Fitting an antibody to the strands of a DUF2283 protein

The surface this antibody Fv covers on its target, a DUF2283 domain-containing protein from Euryarchaeota, is mostly beta strand. Valines, isoleucines and tyrosines lie among acidic side chains, with a few loop residues completing the site. All structures and binding outcomes here are computed predictions, not experimental results.

Target sequence: MEISYDPKYDVMYIKFSDAKIVDTVEVDEGIIIDYGEHGEIVGIEIINASVRIKPKPLSEITIKIEEQAAP

Starting antibody: VH: EVQLVQSGAEVKKPGASVKVSCKASGYTFTKYSMHWVRQAPGQGLEWIGYINLRLGIITYARKFQGRVTMTADTSTSTVYMELSSLRSEDTAVYYCARADISVGGGFDYWGQGTLVTVSS VL: DVQVTQSPSSLSASVGDRVTITCRSSQSLFSGQRGNQLSWYLHKPGKAPQLLIYEASNRASGVPDRFSGSGSGTDFTLTISSLQPEDFATYYCQQLFYNPFTFGQGTKVEIK

Here is the predicted structure of the unmutated complex.
């Protein structure tokens, strides 16, 4: 998973794979999902990201994996 | 050779529906999306919507939501666009056009167009 | 809806002239993964539109190299370096990023 931000255009991208994009769908204002050929999400594009998301200066990303309930 | 062949011209009364067909040949039908675009007399081009044939995604322009239905028959490589509750302002030439599913490619092949005339 | 506005609405030019048509979008058309989602088309009466340029700057297959596209984000340009008699037509830009995929109002190029 790769997170990138283009400050010139204010676009954030969350990339999940290198698969070829075969459709793009705006699911909410400024939130775009890129789909691969098997219906998987290849990435999520967030436009005007500084307005929609107010990320801290890119000094911190916390990944928290919650414990799943046992069967 | 890539070809998109559309059904013939139609004359309709206000309130009726029209269904235009677009038969594709010369390429892998499910590798491309099919878009519909119209041009009213003296006007520019207006996008109506598309169907992505691999994923089954169908997207309509908001203006046409509720009046347009797009379907496909993969066994005949044919896409259909049905427009209901016709008004005189729906008089236009309707085009089908394919786009590479790898978005950003633009509409590289177009059908010959189908004139739909809506008159009292 | 995202507006794309062409300038000029029409122009007259002679064979051999350099012609420039601009397209301005109300929102950025830049996709980080797919580049600038803007296409240019040529349309003659009685014929289907013909794709000239995709992703702002890529020439479609079979399109002469006198046609070029440039620009990024909100401002785009189609250039015909040396106008030919077959180039009289109406030209459209189209954004392919935001639903609905809107076309510009068109630019009519007339050959004197």
């Amino acid at each position: 998973m790769e997170i990138s931000y283009d400050p010139k255009y204010d676009v954030m991208y969350i990339k999940f794979s290198d698969a070829k994009i075969v459709d793009t769908v705006e699911v909410d204002e400024g939130i775009i999902i890129d789909y691969g050929e098997h219906g998987e999400i290849v990435g999520i594009e967030i436009i005007n990201a500084s307005v929609r998301i107010k990320p801290k200066p890119l000094s911190e990303i916390t990944i928290k994996i919650e414990e799943q309930a046992a069967p | 050779e890539v070809q998109l062949v559309q059904s013939g011209a139609e004359v309709k009364k206000p309130g009726a529906s029209v269904k235009v067909s677009c038969k594709a040949s010369g390429y892998t039908f499910t590798k491309y999306s099919m878009h519909w675009v119209r041009q009213a007399p003296g006007q520019g081009l207006e996008w109506i919507g598309y169907i992505n044939l691999r994923l089954g995604i169908i997207t309509y322009a908001r203006k046409f939501q509720g009046r347009v239905t797009m379907t496909a028959d993969t066994s005949t490589s044919t896409v259909y666009m049905e427009l209901s509750s016709l008004r005189s302002e729906d008089t236009a030439v309707y085009y089908c056009a394919r786009a590479d599913i790898s978005v950003g490619g633009g509409f590289d092949y177009w059908g010959q167009g189908t004139l739909v005339t809506v008159s009292s | 809806d995202v507006q794309v506005t062409q300038s000029p609405s029409s122009l007259s030019a002679s064979v051999g002239d350099r012609v420039t048509i601009t397209c301005r979008s109300s929102q950025s058309l830049f996709s980080g993964q797919r580049g600038n989602q803007l296409s240019w088309y040529l349309h003659k009466p009685g014929k289907a539109p013909q794709l000239l340029i995709y992703e702002a700057s890529n020439r479609a297959s079979g399109v002469p190299d006198r046609f070029s596209g440039s620009g990024s984000g909100t401002d785009f340009t189609l250039t015909i370096s040396s106008l030919q008699p077959e180039d009289f037509a109406t030209y459209y830009c189209q954004q392919l990023f935001y639903n609905p995929f809107t076309f510009g109002q068109g630019t009519k190029v007339e050959i004197k």

Antibody residues are labelled VH (heavy chain) or VL (light chain) and numbered sequentially along each chain. Each trial is compared with the parent sequence, meaning the best design so far.

Q: VL Gly32 in CDR-L1 only grazes target Glu45. Would p.Gly32Ile make predicted binding worse or better?

A: Better. The isoleucine rests against target Asp6, Val11, Met12 and Tyr13, and its backbone hydrogen-bonds to target Glu45. It probably covers a largely nonpolar patch that glycine leaves open. The mutation joins the parent sequence.

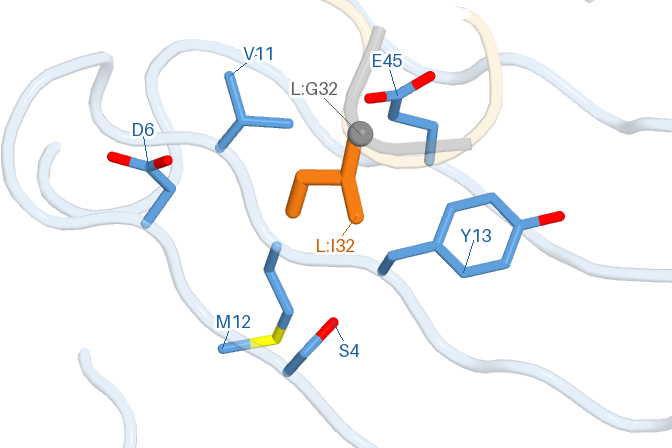
VL p.Gly32Ile, with the old residue gray, the new one orange, and target residues including Val11, Tyr13 and Glu45 blue. The close-ups each come from a single predicted structure, whose polar contacts are dashed; the description keeps to bonds found in a majority of the models.

Q: VH Tyr50 hydrogen-bonds to target Asp23, VL Ile32 covers the patch around target Val11, and VL Tyr98 touches target Ile47. What does VH p.Tyr50Phe + VL p.Ile32Leu + VL p.Tyr98Asn do to predicted affinity?

A: It lowers it sharply, and the parent sequence stays. The complex cannot be modelled reliably, so there are no contacts to explain the loss or single out a mutation.

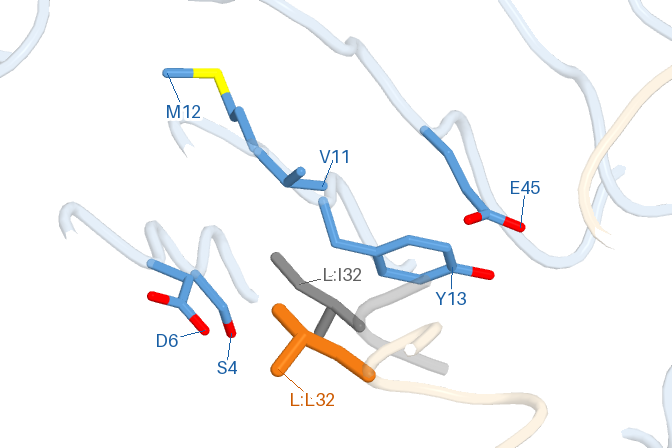
VL p.Ile32Leu beside target Val11, Met12 and Tyr13.

Q: VL Phe30 in CDR-L1 leans on target Tyr9. How is p.Phe30Asp expected to fare against the parent sequence?

A: Far worse. Aspartate finds no steady partner, and VL Ile32 loses its backbone bond to target Glu45. New contacts elsewhere, including VL Ser28 against target Tyr9, do not compensate. A small, charged group is probably a poor substitute for aromatic packing.

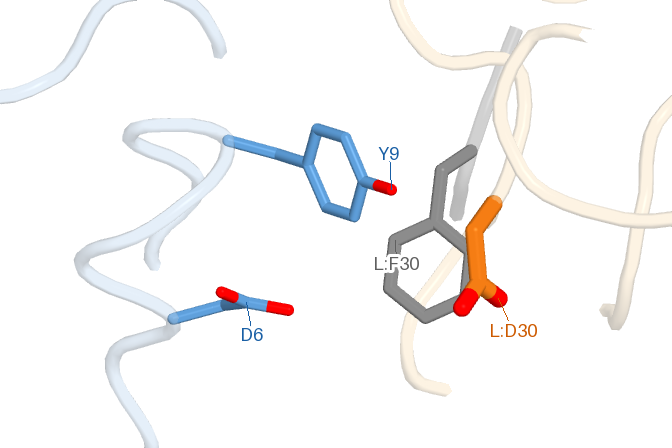
VL p.Phe30Asp with target Asp6 and Tyr9.

Q: VH Asn52 in CDR-H2 hydrogen-bonds to target Asp23 and the backbone of target Val22. Would p.Asn52Leu outcompete the parent sequence?

A: Plausibly not; they are predicted to be evenly matched, and asparagine stays. Leucine touches target Asp23 without either bond, while VH Arg54 moves its salt bridge from target Glu37 to Asp23. That rearrangement may offset the loss.

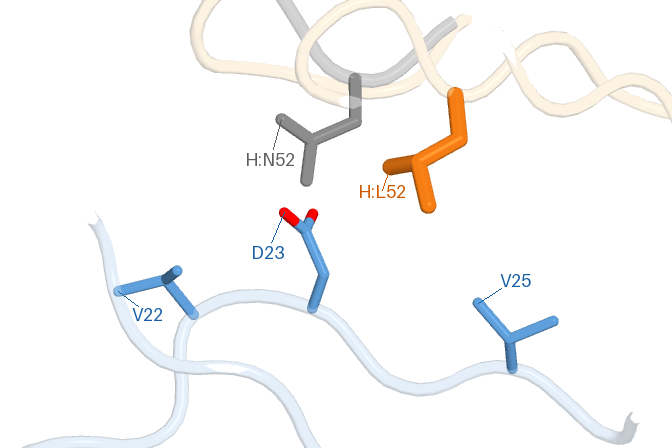
VH p.Asn52Leu with target Val22, Asp23 and Val25.

Q: VH Arg54 in CDR-H2 touches target Val22 and forms a salt bridge with target Glu37. Would p.Arg54Ser make modelled binding worse or better?

A: Neither, so arginine stays. Serine makes no lasting contact, which suggests the bridge adds little overall, as is common when water competes for charged groups.

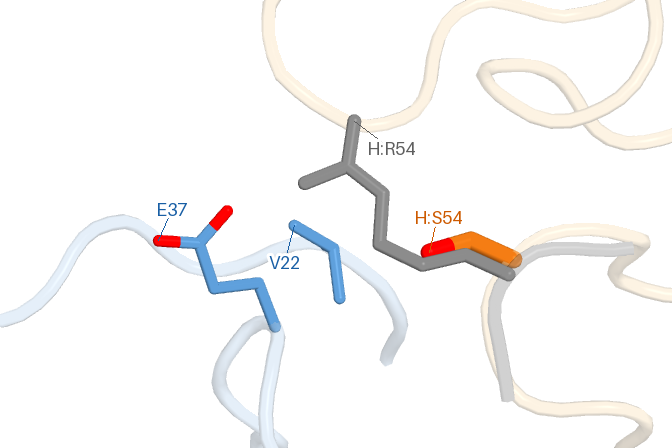
VH p.Arg54Ser near target Val22 and Glu37.

Q: VH Ile57 touches target Val25 and Tyr35, VL Arg34 meets target Thr24, and VL Phe97 covers target Ile32, Glu45 and Ile47. What does VH p.Ile57Met + VL p.Arg34Tyr + VL p.Phe97Leu do to computed affinity?

A: It lowers it. Methionine keeps only target Tyr35, tyrosine shifts to target Ile21, and leucine keeps only target Ile32. Thinner packing may be responsible, but no single mutation can be blamed.

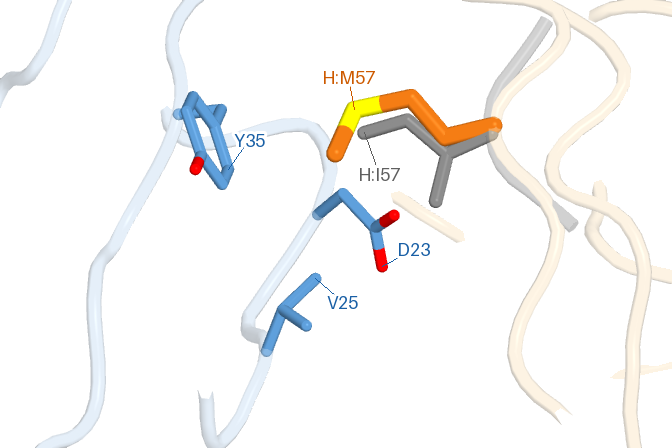
VH p.Ile57Met with target Asp23, Val25 and Tyr35.

Q: VL Tyr98 in CDR-L3 sits against target Ile47. How does p.Tyr98Leu fare in the predictions?

A: It fares better and is carried forward. Leucine contacts both target Ile47 and Glu26. Elsewhere, VH Tyr50 gains a hydrogen bond to the backbone of target Thr24, and VH Ser102 reaches target Lys20. The smaller hydrophobic side chain may let both chains settle more snugly.

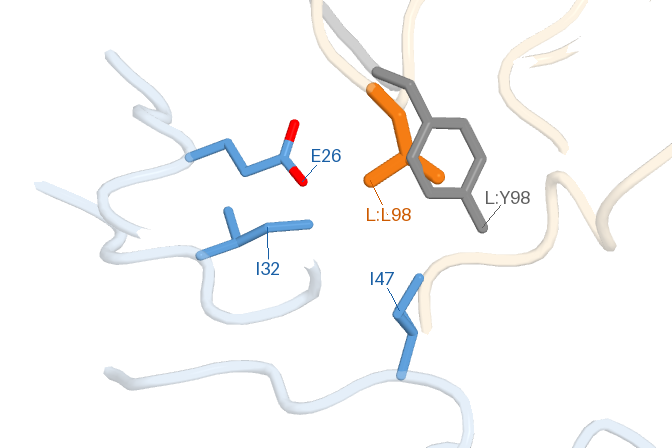
VL p.Tyr98Leu among target Glu26, Ile32 and Ile47.

Q: VH Ile57 contacts target Asp23, Val25 and Tyr35, VL Ser31 hydrogen-bonds to target Glu45, and VL Arg34 touches target Thr24. Would VH p.Ile57Val + VL p.Ser31Arg + VL p.Arg34Asn outcompete the parent sequence?

A: No, it is predicted to lose heavily. The new arginine forms salt bridges with target Asp34 and Glu45, but valine only brushes target Asp23, asparagine has no stable partner, and VL Ile32 loses target Met12. The added charge pairs apparently cannot make up for the lost packing.

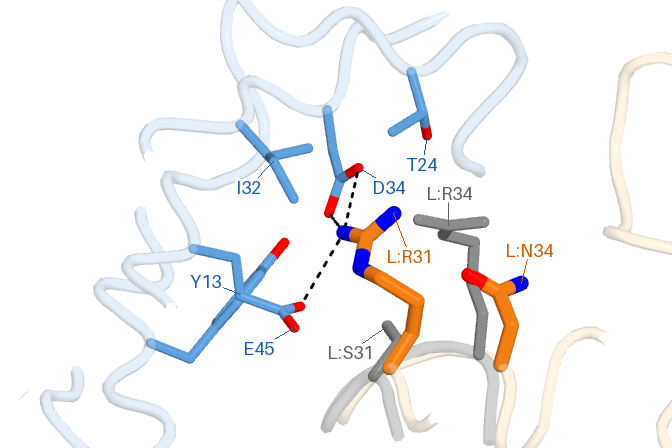
VL p.Ser31Arg + VL p.Arg34Asn with target Thr24, Asp34 and Glu45.

Q: VL Leu98 lies against target Glu26 and Ile47. Would p.Leu98Trp make predicted binding worse or better?

A: Much worse, so leucine stays. Tryptophan keeps target Ile47 but trades target Glu26 for Gly30. Since tyrosine also ranks below leucine, large rings probably fit poorly here.

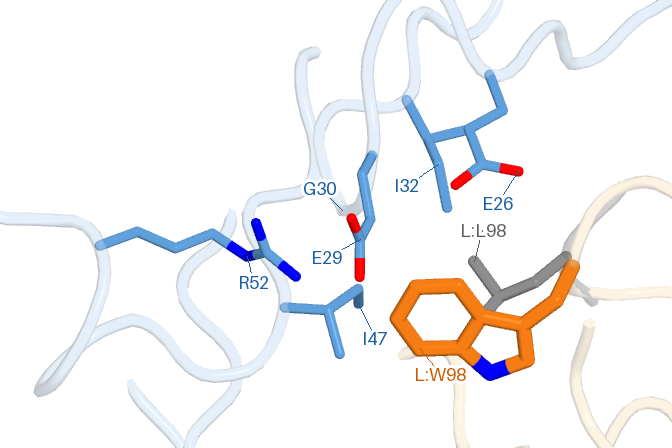
VL p.Leu98Trp near target Glu26, Gly30 and Ile47.

Q: VH Asn52 bonds to target Val22 and Asp23, VH Leu55 touches target Val22, Tyr35 and Glu37, and VL Phe30 meets target Tyr9 and Val11. What does VH p.Asn52Thr + VH p.Leu55Arg + VL p.Phe30Met do to expected affinity?

A: It lowers it. Both new VH residues merely skim the surface, methionine retains only target Tyr9, and VH Tyr50 lets go of target Asp23. Loosening in either chain could account for the drop.

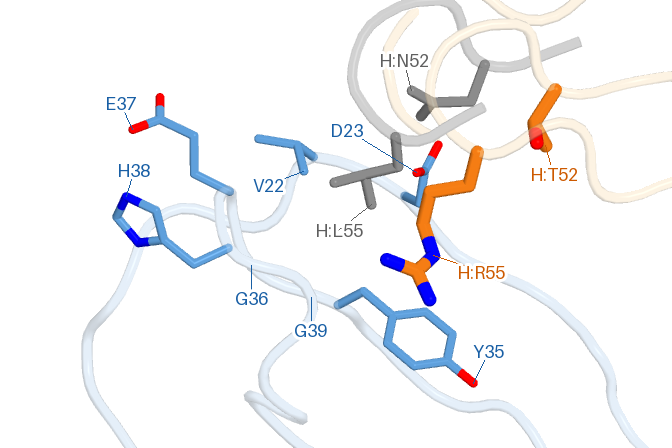
VH p.Asn52Thr + VH p.Leu55Arg with target Val22, Asp23 and Tyr35.

Q: VL Phe30 touches target Tyr9 and Val11, VL Ser31 bonds to target Glu45, and VL Phe97 covers target Ile32, Glu45 and Ile47. How is VL p.Phe30Leu + VL p.Ser31Ile + VL p.Phe97Asn predicted to fare?

A: Far worse. Leucine holds only target Tyr9, isoleucine touches target Glu45 without a hydrogen bond, and asparagine makes only glancing contacts. Removing two rings and a hydroxyl together probably costs both nonpolar and polar fit.

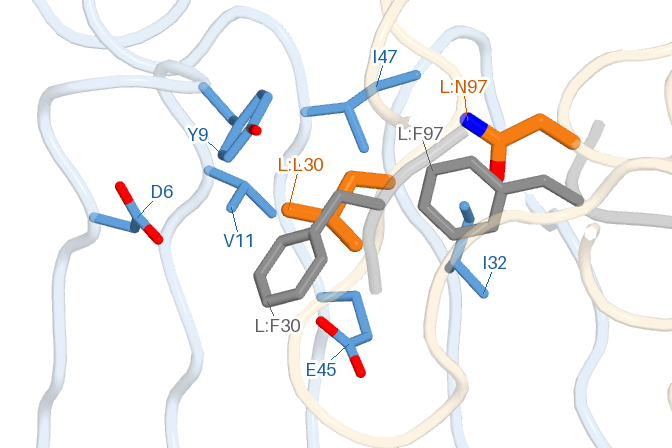
VL p.Phe30Leu + VL p.Phe97Asn with target Tyr9, Val11, Ile32 and Ile47.

Q: VL Arg34 in CDR-L1 rests on target Thr24. Would p.Arg34Ala outcompete the parent sequence?

A: No, it is expected to lose. Alanine makes no steady contact, and VH contacts with target Lys20, Thr24 and Val25 disappear too. The long arginine, near target Asp34 and Glu45, may help seat the whole antibody.

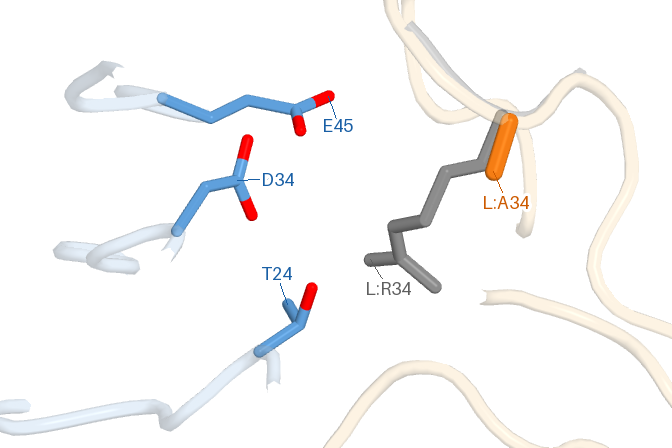
VL p.Arg34Ala with target Thr24, Asp34 and Glu45.

Q: VH Ile57 contacts target Asp23, Val25 and Tyr35, VH Ser102 in CDR-H3 touches target Lys20, and VL Phe97 covers target Ile32, Glu45 and Ile47. Would VH p.Ile57Val + VH p.Ser102Glu + VL p.Phe97Leu make modelled binding worse or better?

A: Better, and all three enter the parent sequence. Glutamate forms a salt bridge with target Lys20, valine keeps target Val25, and leucine keeps target Ile47. VH Arg54 pairs with target Asp23 as VH Tyr50 releases it. The lysine bridge is a tempting explanation, but no variant isolates it.

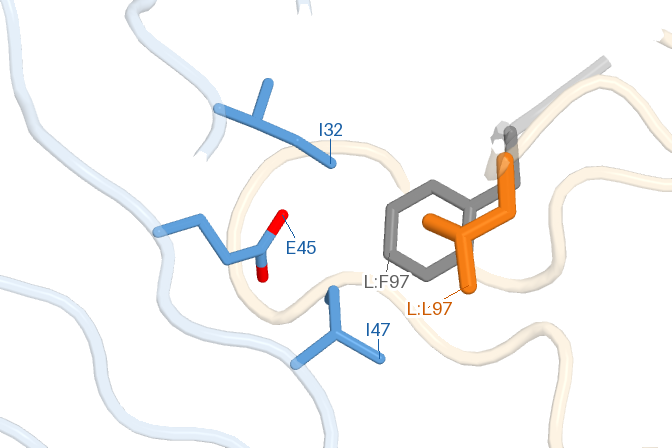
VL p.Phe97Leu with target Ile32, Glu45 and Ile47.

Q: VL Gln33 touches target Tyr13 and Ile21, VL Leu98 meets target Glu26 and Ile47, and VL Asn99 bonds to target Glu26 through both backbone and side chain. What does VL p.Gln33Phe + VL p.Leu98Ala + VL p.Asn99Tyr do to predicted affinity?

A: It lowers it. Phenylalanine swaps target Ile21 for Lys15, alanine scarcely reaches the surface, and tyrosine lies against target Glu26 with only the backbone bond intact. VL Ile32 also loses contacts, so the cost may be spread across both loops.

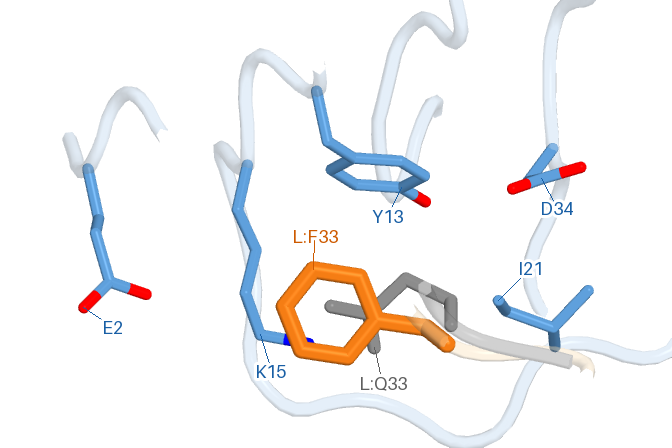
VL p.Gln33Phe near target Tyr13, Lys15 and Ile21.

Q: VH Ile101 in CDR-H3 touches target Val22, VL Ser31 bonds to target Glu45, and VL Leu97 meets target Ile47. How is VH p.Ile101Phe + VL p.Ser31Tyr + VL p.Leu97Phe expected to fare?

A: Far worse. VH Phe101 spans target Ile21 through Thr24, VL Tyr31 covers target Ile32, Glu45 and Ile47, and VL Phe97 keeps target Ile47. Yet hydrogen bonds to target Glu26, Glu45 and Asn48 are lost. The extra bulk may push polar partners out of alignment.

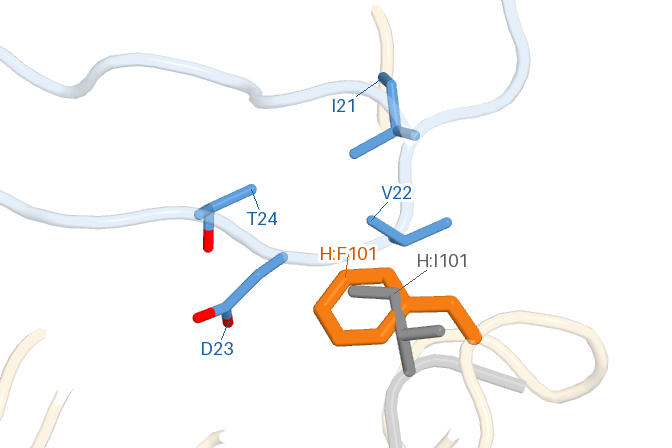
VH p.Ile101Phe beside target Ile21, Val22, Asp23 and Thr24.

Q: VL Leu97 in CDR-L3 rests on target Ile47. Would p.Leu97Ile outcompete the parent sequence?

A: Plausibly not; the predictions are about level, and leucine stays. Isoleucine makes the same contact, suggesting that this spot tolerates either branching pattern.

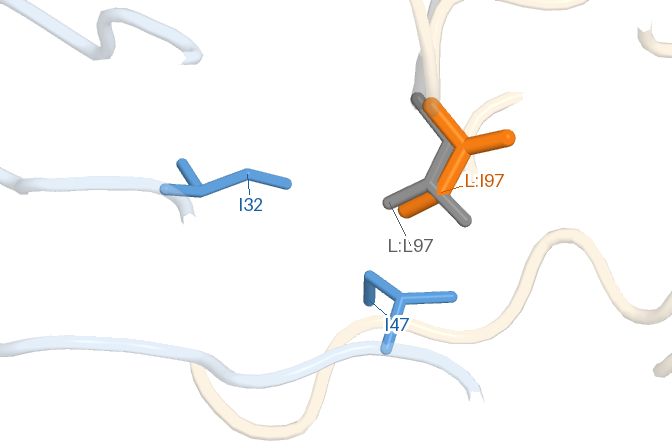
VL p.Leu97Ile with target Ile32 and Ile47.

The best design overall carries VH p.Ile57Val + VH p.Ser102Glu + VL p.Gly32Ile + VL p.Phe97Leu + VL p.Tyr98Leu. It is predicted to bind far better than the start, with a confidently modelled interface.

Final antibody: VH: EVQLVQSGAEVKKPGASVKVSCKASGYTFTKYSMHWVRQAPGQGLEWIGYINLRLGVITYARKFQGRVTMTADTSTSTVYMELSSLRSEDTAVYYCARADIEVGGGFDYWGQGTLVTVSS VL: DVQVTQSPSSLSASVGDRVTITCRSSQSLFSIQRGNQLSWYLHKPGKAPQLLIYEASNRASGVPDRFSGSGSGTDFTLTISSLQPEDFATYYCQQLLLNPFTFGQGTKVEIK

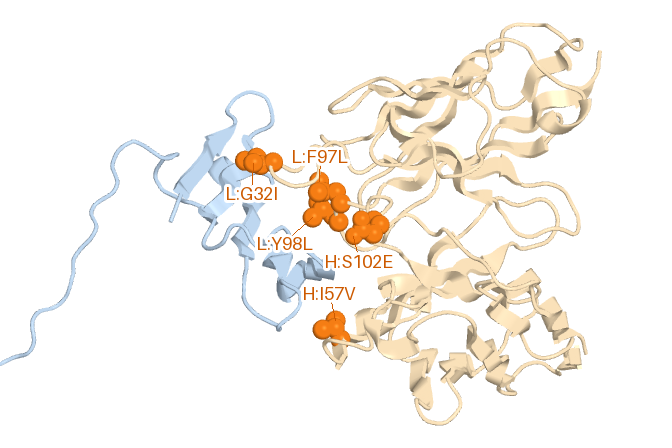
The whole final complex, with the target pale blue, the antibody pale orange, and side chains that differ from the start as orange spheres.

What does this target want from a binder? The predictions most clearly favor well-sized hydrophobic side chains in VL: phenylalanine at 30 against target Tyr9, isoleucine at 32 on the patch around target Val11 and Tyr13, and leucine at 98 against target Glu26 and Ile47. They also favor keeping VL Arg34 near target Thr24, Asp34 and Glu45. Single mutations support each of these, and suggest that VL 97 accepts leucine or isoleucine.

With less certainty, because the evidence comes from combined mutations, they favor a small hydrogen-bond donor at VL 31 for target Glu45, asparagine at VL 99 for target Glu26, glutamate at VH 102 for target Lys20, and aliphatic residues at VH 55, 57 and 101. VH 52 and 54 look more forgiving.

The predictions argue against aspartate at VL 30, large rings at VL 98 and truncation at VL 34. They also caution against adding bulk or salt bridges at the expense of existing packing and hydrogen bonds.